Designing a minibinder against a DUF86 domain-containing protein from Chloroflexota

Target sequence: MPHNEQAQSYLWDMREAAREITGFMRGIKFHEFEKNKMLRSAVERQLLIIGEAAVHISPQYRNQRPEIAWINLIGFRNVLAHEYGETLLNRVWLAATVSVPELLAGLLKLLPDDEK

Starting binder: MSEPARRALAIIFARIDALQDELRRRQESGSGDPEENRRILEAIRALAPLAKRVLDEAEEEERRERQQ

Folding the sequences together gives this model.
């Protein structure tokens, strides 16, 4: 099933980016995140990767997996393109600490084989 | 962003942070009733929409200011 194979590649990219964010954020408090522009930039890049990968997954596939908040994930691209300053910082923090852990949990159920 | 919005986010994020710390401590100790861990996750999920609403309103305010 070719389109399922395409979806798995994008899901894999999303899982790896989610894992990177989780690692970056381990033990990080909000005030540390607020002061560390390098960390924030790294997290933002991984969020962009997640959003771009999510867009490439077909709407049909996304509708079959409603446990993943596709609209929120795809929305990362718009947030990262148009928001800045304090609003962006808070939006990225919320994504990294709440949305990404939820996404990772869902992706682990979809991608039980991590050899690929 | 307005000062009331900033204060509201600080309160919400502090509560989320405390819940995340509690969950982390339970997972790292290897102890933990799965039901209690689930309750902590649900509390975090209940707080996230509040933070999102504050941020959505702040973005609308900024958009209106740019259109003046």
């Amino acid at each position: 099933m070719p389109h399922n194979e395409q979806a798995q590649s994008y899901l894999w990219d999303m899982r790896e980016a989610a894992r990177e964010i989780t690692g970056f954020m381990r033990g990080i408090k909000f005030h540390e995140f607020e002061k560390n522009k390098m960390l924030r930039s790294a997290v933002e890049r991984q969020l962009l990767i997640i959003g771009e990968a999510a867009v490439h997954i077909s709407p049909q596939y996304r509708n079959q997996r409603p446990e993943i908040a596709w609209i929120n994930l795809i929305g990362f691209r718009n947030v990262l393109a148009h928001e800045y300053g304090e609003t962006l910082l808070n939006r990225v923090w919320l994504a990294a600490t709440v949305s990404v852990p939820e996404l990772l949990a869902g992706l682990l159920k979809l991608l039980p084989d991590d050899e690929k | 962003m307005s000062e009331p919005a900033r204060r509201a986010l600080a309160i919400i994020f502090a509560r989320i942070d405390a819940l995340q710390d509690e969950l982390r401590r339970r997972q790292e100790s290897g102890s933990g009733d799965p039901e209690e861990n689930r309750r902590i996750l649900e509390a975090i999920r209940a707080l996230a929409p509040l933070a999102k609403r504050v941020l959505d309103e702040a973005e609308e305010e900024e958009r209106r200011e740019r259109q003046q």

Every structure and effect described here is computed, and none rests on a binding measurement.

Problem: On the binder's first helix, Phe13 lies against target Phe30, Asn90, Trp93 and Leu94. What follows from changing phenylalanine 13 to arginine?

Solution: The edit is predicted to strengthen binding, and this variant becomes the working design. Arg13 still rests on target Phe30 and Trp93 and hydrogen-bonds to Asn90. Its flexible stem and polar tip probably suit this mixed aromatic and polar patch.

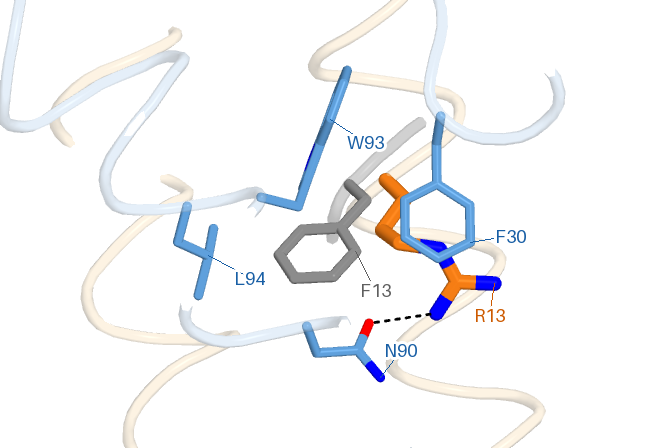
Phenylalanine 13 to arginine, with the old side chain gray, the new one orange, and target Phe30, Asn90, Trp93 and Leu94 blue. Only one of the repeated predictions is pictured each time, with dashes for its possible hydrogen bonds; the text follows the consensus of the predictions, so the two can differ.

Problem: Binder Leu9 grazes target Asn90. On the second helix, Ala51 sits against target Leu94, and Lys52 brushes Arg91 and Leu94. What about leucine 9 to isoleucine, alanine 51 to glycine and lysine 52 to glutamine?

Solution: Together they give a predicted gain and are carried forward. Ile9 settles against target Asn90, Gly51 nearly loses Leu94, and Gln52 touches Leu94 while hydrogen-bonding to Arg91. Removing a positive charge beside that arginine may help, but no edit can be credited alone.

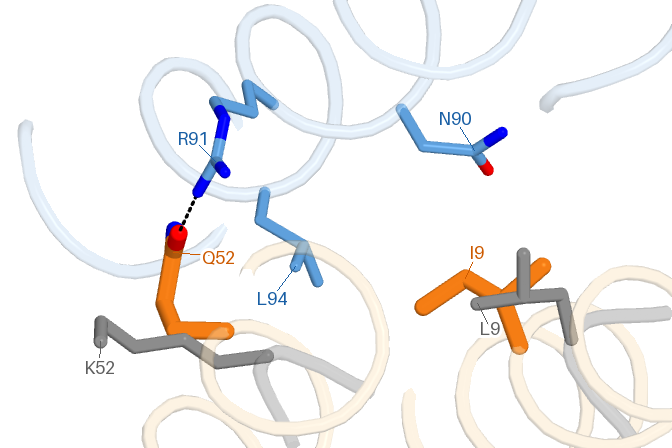
Lysine 52 to glutamine and leucine 9 to isoleucine, with target Asn90, Arg91 and Leu94.

Problem: Binder Glu57 has no lasting contact with the target. What does glutamate 57 to aspartate do?

Solution: Predicted binding is essentially unchanged, so Glu57 stays. Aspartate keeps the charge and likewise makes no steady contact.

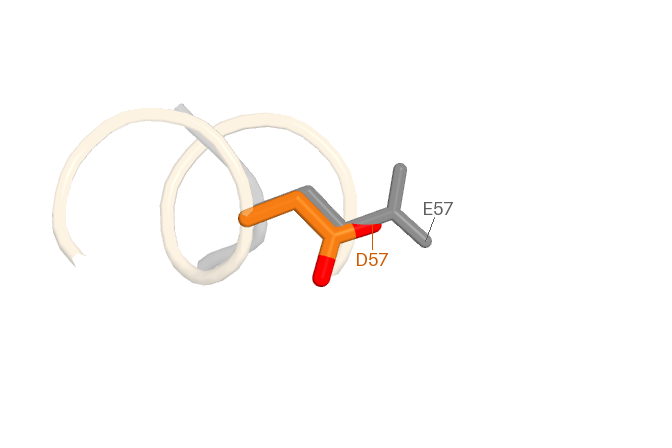
Glutamate 57 to aspartate, with no target residue near enough to draw.

Problem: Binder Asp17 only skims target Phe30 and Trp93. How does aspartate 17 to glutamate fare?

Solution: This variant is expected to be a stronger binder and becomes the working design. Glu17 hydrogen-bonds to the backbone of target Phe30 and leans on Trp93. The extra carbon may make these contacts easier to hold, although aspartate also reaches them in some models.

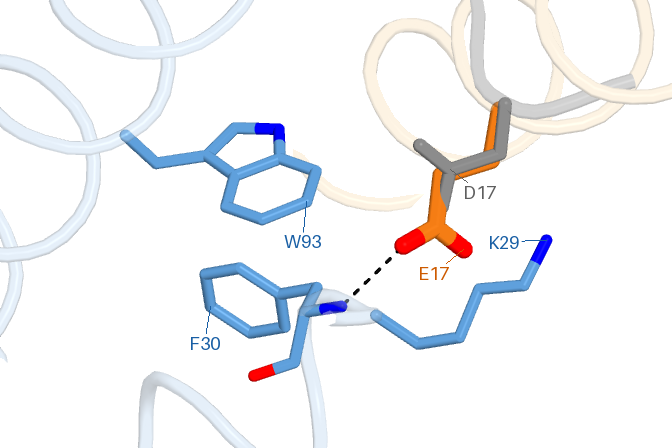
Aspartate 17 to glutamate, with target Lys29, Phe30 and Trp93.

Problem: Binder Ile9 rests on target Asn90. What comes of isoleucine 9 to glutamate?

Solution: The predicted loss is large, and Ile9 stays. The binder has no reliable placement, so new contacts cannot be read. A charge is probably costly where a hydrocarbon side chain covered the target.

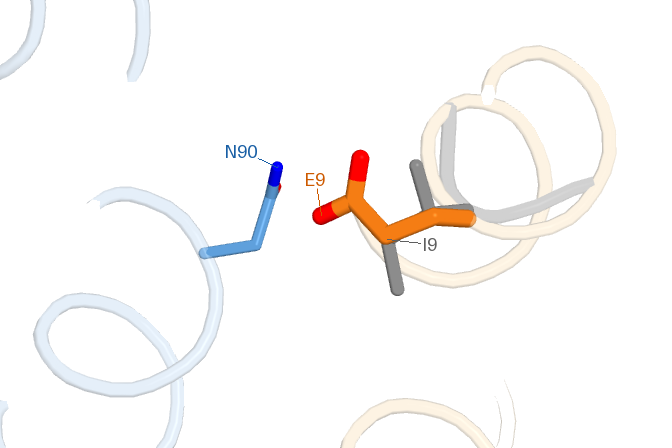
Isoleucine 9 to glutamate, overlaid on the earlier pose, with target Asn90.

Problem: Binder Arg6 forms a salt bridge with target Glu86, Gln52 meets Arg91 and Leu94, and Leu55 lies across Thr87, Asn90 and Arg91. What happens with arginine 6 to tyrosine, glutamine 52 to methionine and leucine 55 to tyrosine?

Solution: The set is predicted to weaken binding sharply and is dropped. No trustworthy complex emerges. Losing the salt bridge or crowding the site of Leu55 could each contribute.

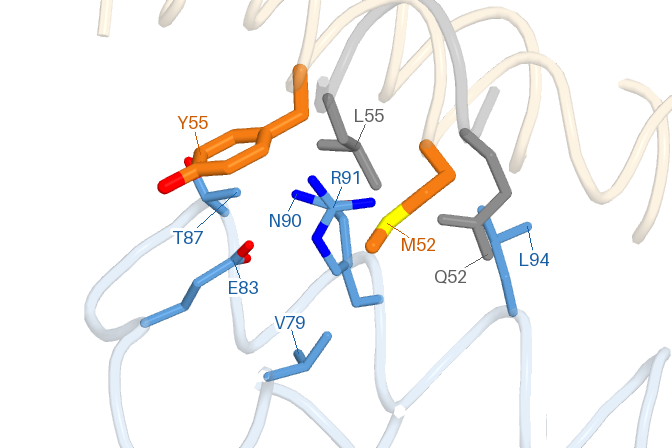
Leucine 55 to tyrosine and glutamine 52 to methionine, overlaid on the earlier pose, with target residues including Thr87, Asn90, Arg91 and Leu94.

Problem: Binder Glu17 holds the target's Phe30 backbone, Leu55 covers Thr87, Asn90 and Arg91, and Glu62 grazes Thr87. What of glutamate 17 to glutamine, leucine 55 to glutamate and glutamate 62 to alanine?

Solution: A much weaker binder is expected, and none of the edits is kept. Its position on the target is uncertain. Burying a charge at binder position 55 is a plausible cause, though it is not tested alone.

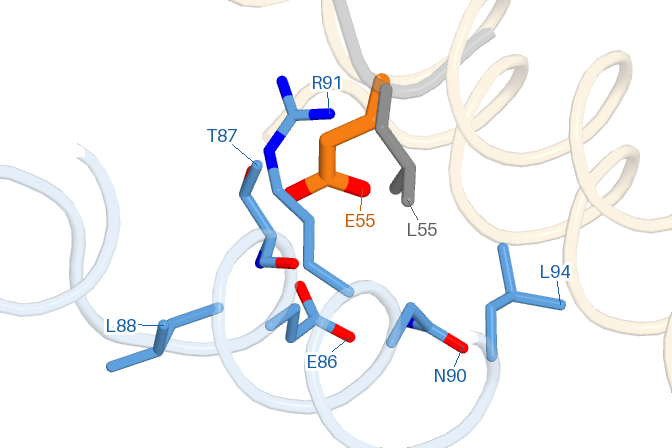
Leucine 55 to glutamate, overlaid on the earlier pose, with target residues including Thr87, Asn90 and Arg91.

Problem: Binder Arg6 pairs with target Glu86, Gln52 hydrogen-bonds to Arg91, and Arg66 brushes Tyr84. Where do arginine 6 to lysine, glutamine 52 to glutamate and arginine 66 to valine lead?

Solution: Predicted binding holds level, and the working design stands. Lys6 preserves the salt bridge, Glu52 forms one with target Arg91, and Val66 makes no steady contact. An added charge pair need not bring a gain, perhaps because charged groups give up favorable contact with water to form it.

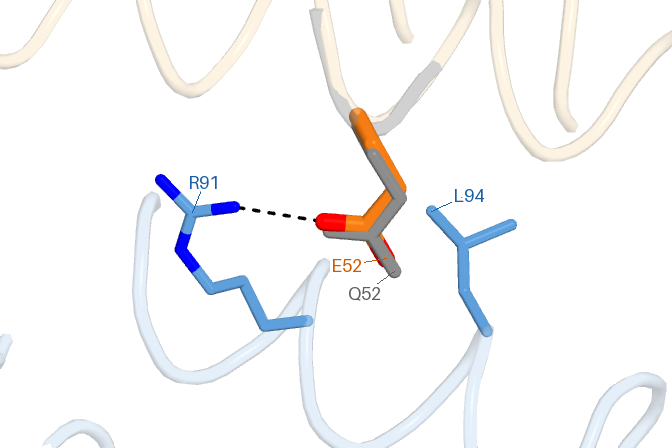
Glutamine 52 to glutamate, with target Arg91 and Leu94.

Problem: Binder Ile9 and Arg13 both meet target Asn90, while Gln52 meets Arg91 and Leu94. What results from isoleucine 9 to serine, arginine 13 to glutamine and glutamine 52 to phenylalanine?

Solution: The variant shows a large predicted loss and is set aside. It cannot be placed with confidence. Shortening both side chains around target Asn90 may remove too much support, but the new phenylalanine could also contribute.

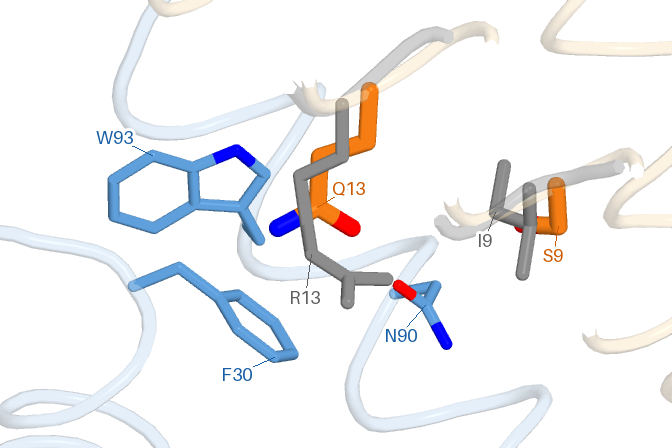
Arginine 13 to glutamine and isoleucine 9 to serine, overlaid on the earlier pose, with target Phe30, Asn90 and Trp93.

Problem: Binder Ile9 touches target Asn90, while Glu17 and Gln20 hydrogen-bond to the backbones of Phe30 and Thr97, respectively. What about isoleucine 9 to leucine, glutamate 17 to aspartate and glutamine 20 to glutamate?

Solution: These edits are predicted to weaken binding and are not kept. Asp17 retains the backbone bond, but Leu9 and Glu20 only graze their partners. Glutamate cannot donate a hydrogen bond as glutamine does, which may explain the lost link to target Thr97 and part of the decline.

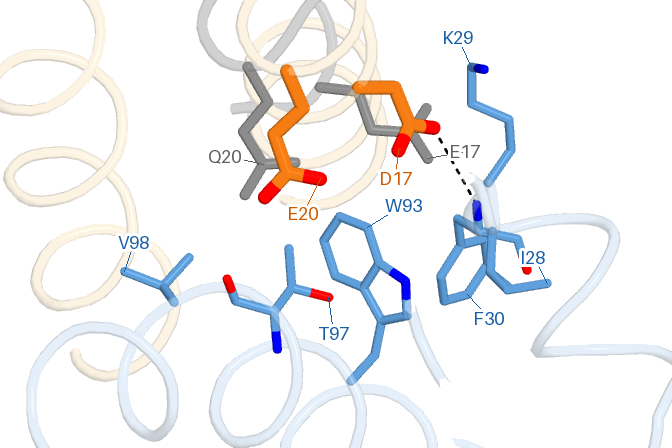
Glutamate 17 to aspartate and glutamine 20 to glutamate, with target residues including Lys29, Phe30, Trp93 and Thr97.

Problem: With binder Ile9 lying against target Asn90, what is the effect of isoleucine 9 to histidine?

Solution: Binding is predicted to weaken greatly, so isoleucine remains. His9 both touches and hydrogen-bonds to target Asn90, so its contacts do not explain the loss. A rigid, polar ring may suit the site poorly.

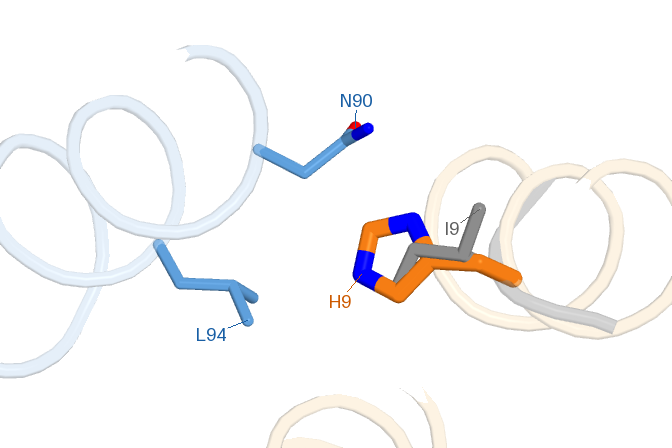
Isoleucine 9 to histidine, with target Asn90 and Leu94.

Problem: Binder Ile9 contacts target Asn90, Gln52 contacts Arg91 and Leu94, and Glu61 has no steady partner. How do isoleucine 9 to leucine, glutamine 52 to lysine and glutamate 61 to arginine fare?

Solution: There is no clear predicted change, and the working design is retained. Leu9 and Lys52 touch the target only lightly, and Arg61 finds no partner. Two earlier edits are reversed here without evident cost, which cautions against crediting them for the earlier gain.

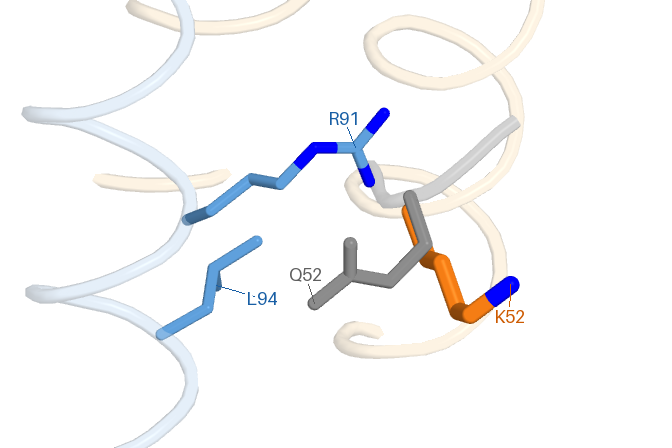
Glutamine 52 to lysine, with target Arg91 and Leu94.

Problem: Binder Arg13 lies on target Phe30 and Trp93 and hydrogen-bonds to Asn90. What does arginine 13 to tyrosine bring?

Solution: It brings a large predicted loss, and Arg13 stays. Tyr13 keeps those contacts and adds target Leu94, but binder Ile9 loses Asn90, while Met1 and Leu55 lose Thr87. The stiff ring may displace its neighbors, so the hydrogen bond alone seems not to account for arginine's advantage.

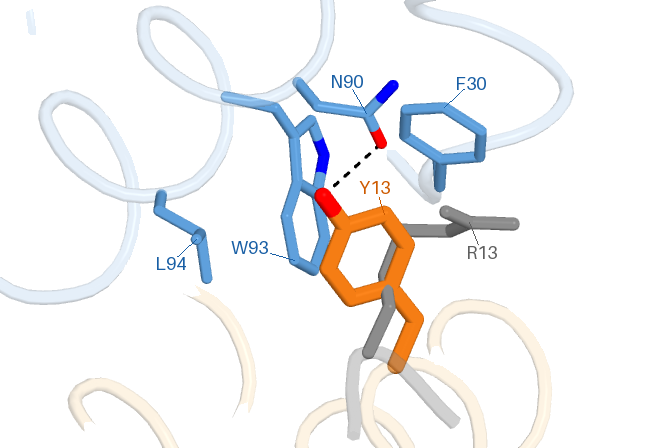
Arginine 13 to tyrosine, with target Phe30, Asn90, Trp93 and Leu94.

Problem: Binder Ile9 covers target Asn90. What happens with isoleucine 9 to serine on its own?

Solution: The variant is expected to be a weaker binder and is discarded. Ser9 scarcely reaches target Asn90. Together with glutamate and histidine, this suggests that the position favors nonpolar bulk despite its polar partner.

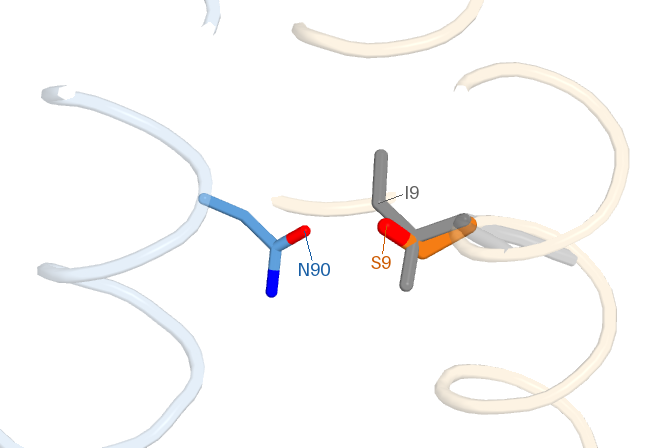
Isoleucine 9 to serine, with target Asn90.

Problem: Binder Ile16 makes glancing contact with target Leu94 and Val98. What follows from isoleucine 16 to glutamate?

Solution: The result is a predicted loss, so Ile16 is kept. Glu16 hydrogen-bonds to target Trp93 and Thr97 and touches Val98, but the salt bridge from binder Arg45 to target Glu102 disappears. The new bonds probably fail to repay the cost of a charge in largely nonpolar surroundings.

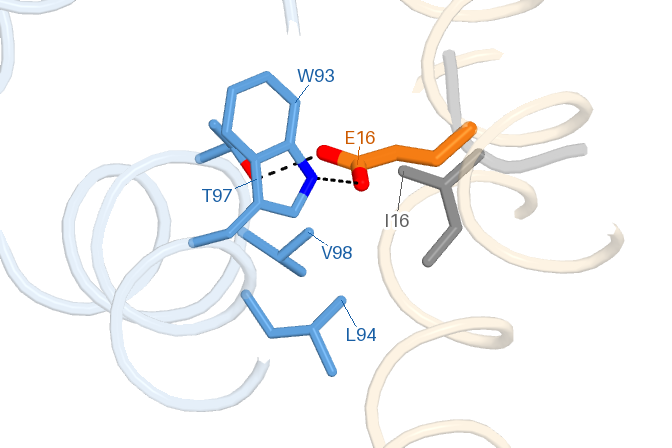
Isoleucine 16 to glutamate, with target Trp93, Leu94, Thr97 and Val98.

Problem: Binder Arg6 pairs with target Glu86, Asp21 pairs with Lys29, and Ala48 touches Val98. What comes of arginine 6 to lysine, aspartate 21 to glutamate and alanine 48 to valine?

Solution: Binding is predicted to stay about the same, and the edits are not adopted. Both salt bridges survive, and Val48 still meets target Val98. Preserving charge or nonpolar character appears sufficient here.

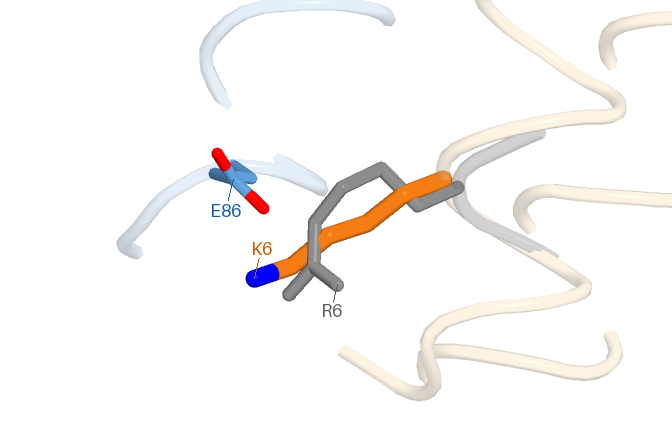
Arginine 6 to lysine, with target Glu86.

Problem: Binder Met1, ahead of the first helix, touches target Glu86 and Thr87, Arg13 meets Phe30, Asn90 and Trp93, and Ala48 faces Val98. What of methionine 1 to asparagine, arginine 13 to tryptophan and alanine 48 to lysine?

Solution: A far weaker binder is expected, leaving the working design in place. The modelled arrangement is too uncertain to interpret. Another ring at binder position 13 and a charge against target Val98 are both suspects.

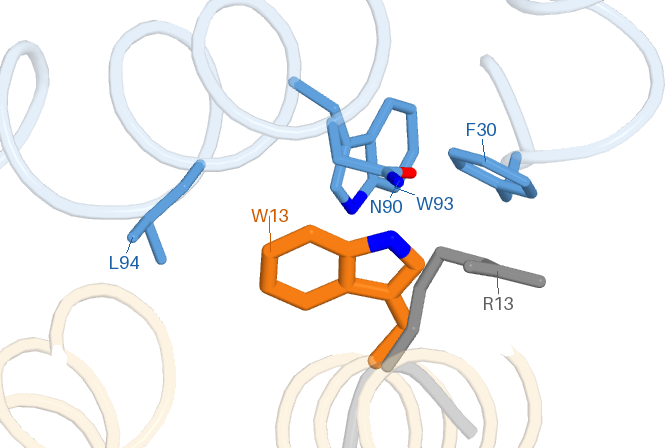
Arginine 13 to tryptophan, with target Phe30, Asn90, Trp93 and Leu94.

Problem: Binder Arg45 pairs with target Glu102, Leu55 spans Thr87, Asn90 and Arg91, and Glu59 sits against the like-charged Glu83. What results from arginine 45 to phenylalanine, leucine 55 to valine and glutamate 59 to asparagine?

Solution: The combination is predicted to weaken binding severely and is dropped. Phe45 touches target Val98 and Glu102 without a salt bridge, and Asn59 hydrogen-bonds to Glu83 and Thr87. Val55 loses target Asn90 and the bond from its own backbone to Arg91. Valine's shorter reach and poorer fit to a helix may contribute.

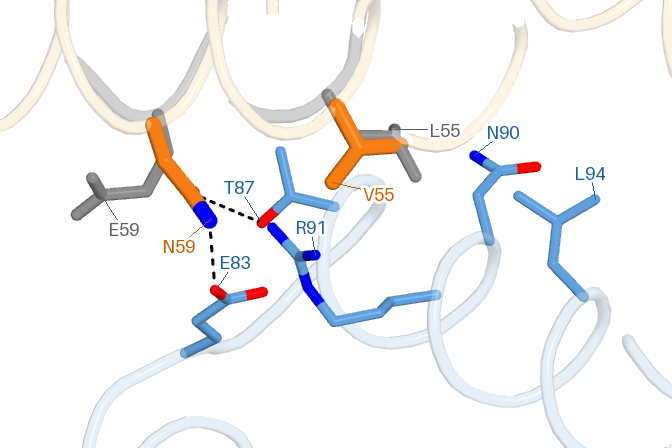
Leucine 55 to valine and glutamate 59 to asparagine, with target Glu83, Thr87, Asn90, Arg91 and Leu94.

Problem: Binder Ile9 meets target Asn90, Arg45 pairs with Glu102, and Leu55 covers Thr87, Asn90 and Arg91. What about isoleucine 9 to methionine, arginine 45 to tyrosine and leucine 55 to methionine?

Solution: Neither a gain nor a loss is predicted, so the working design stays. Met9 reaches target Asn90 and Leu94, Met55 covers the same residues as leucine, and Tyr45 rests on Glu102. That salt bridge seems dispensable here, which makes Val55 a likelier suspect in the preceding variant.

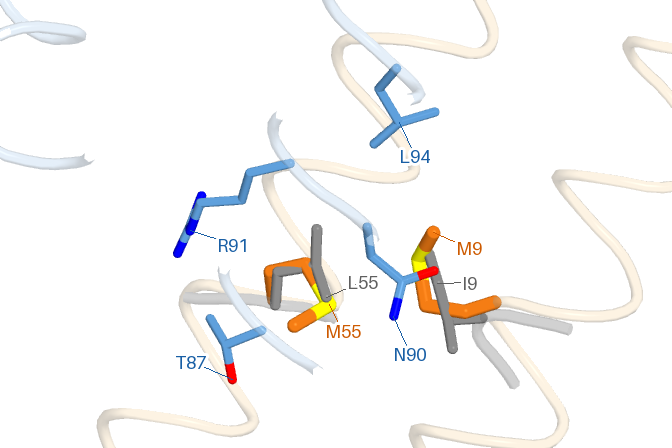
Leucine 55 to methionine and isoleucine 9 to methionine, with target Thr87, Asn90, Arg91 and Leu94.

The best design overall carries leucine 9 to isoleucine, phenylalanine 13 to arginine, aspartate 17 to glutamate, alanine 51 to glycine and lysine 52 to glutamine. Its interface is modelled with confidence, and it is expected to be a much stronger binder than the starting design.

Final binder: MSEPARRAIAIIRARIEALQDELRRRQESGSGDPEENRRILEAIRALAPLGQRVLDEAEEEERRERQQ

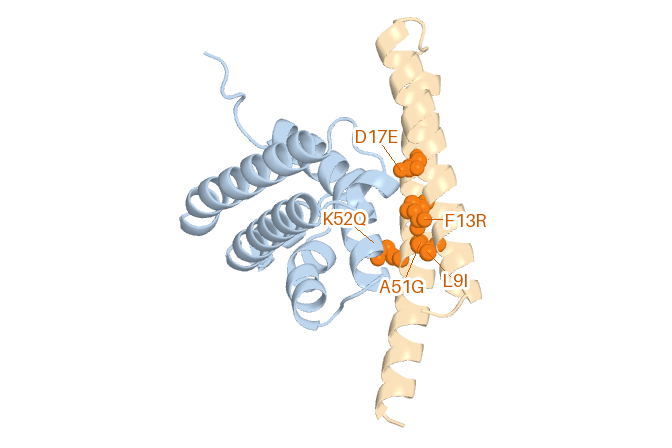
The final complex, with the target pale blue, the binder pale orange and the side chains that differ from the start as orange spheres.

The predictions favor a binder that covers target Phe30, Asn90, Arg91 and Trp93 with well-fitted side chains. Binder position 13 does best with arginine, and position 17 with glutamate reaching the target's Phe30 backbone. Position 9 favors isoleucine, leucine or methionine, and position 55 appears to want leucine or methionine. Nonpolar residues at binder positions 16 and 48 suit target Val98, and Gln20 supplies a hydrogen bond to the backbone of target Thr97.

Around this center, the models accept arginine or lysine at binder position 6 opposite target Glu86, either acidic residue at position 21 opposite target Lys29, and glutamine, glutamate or lysine at position 52. They disfavor aromatic rings at binder position 13, polar or charged residues at position 9, and a negative charge at position 16. Shortening, charging or adding a ring at position 55 also looks risky, though that evidence comes only from combined edits.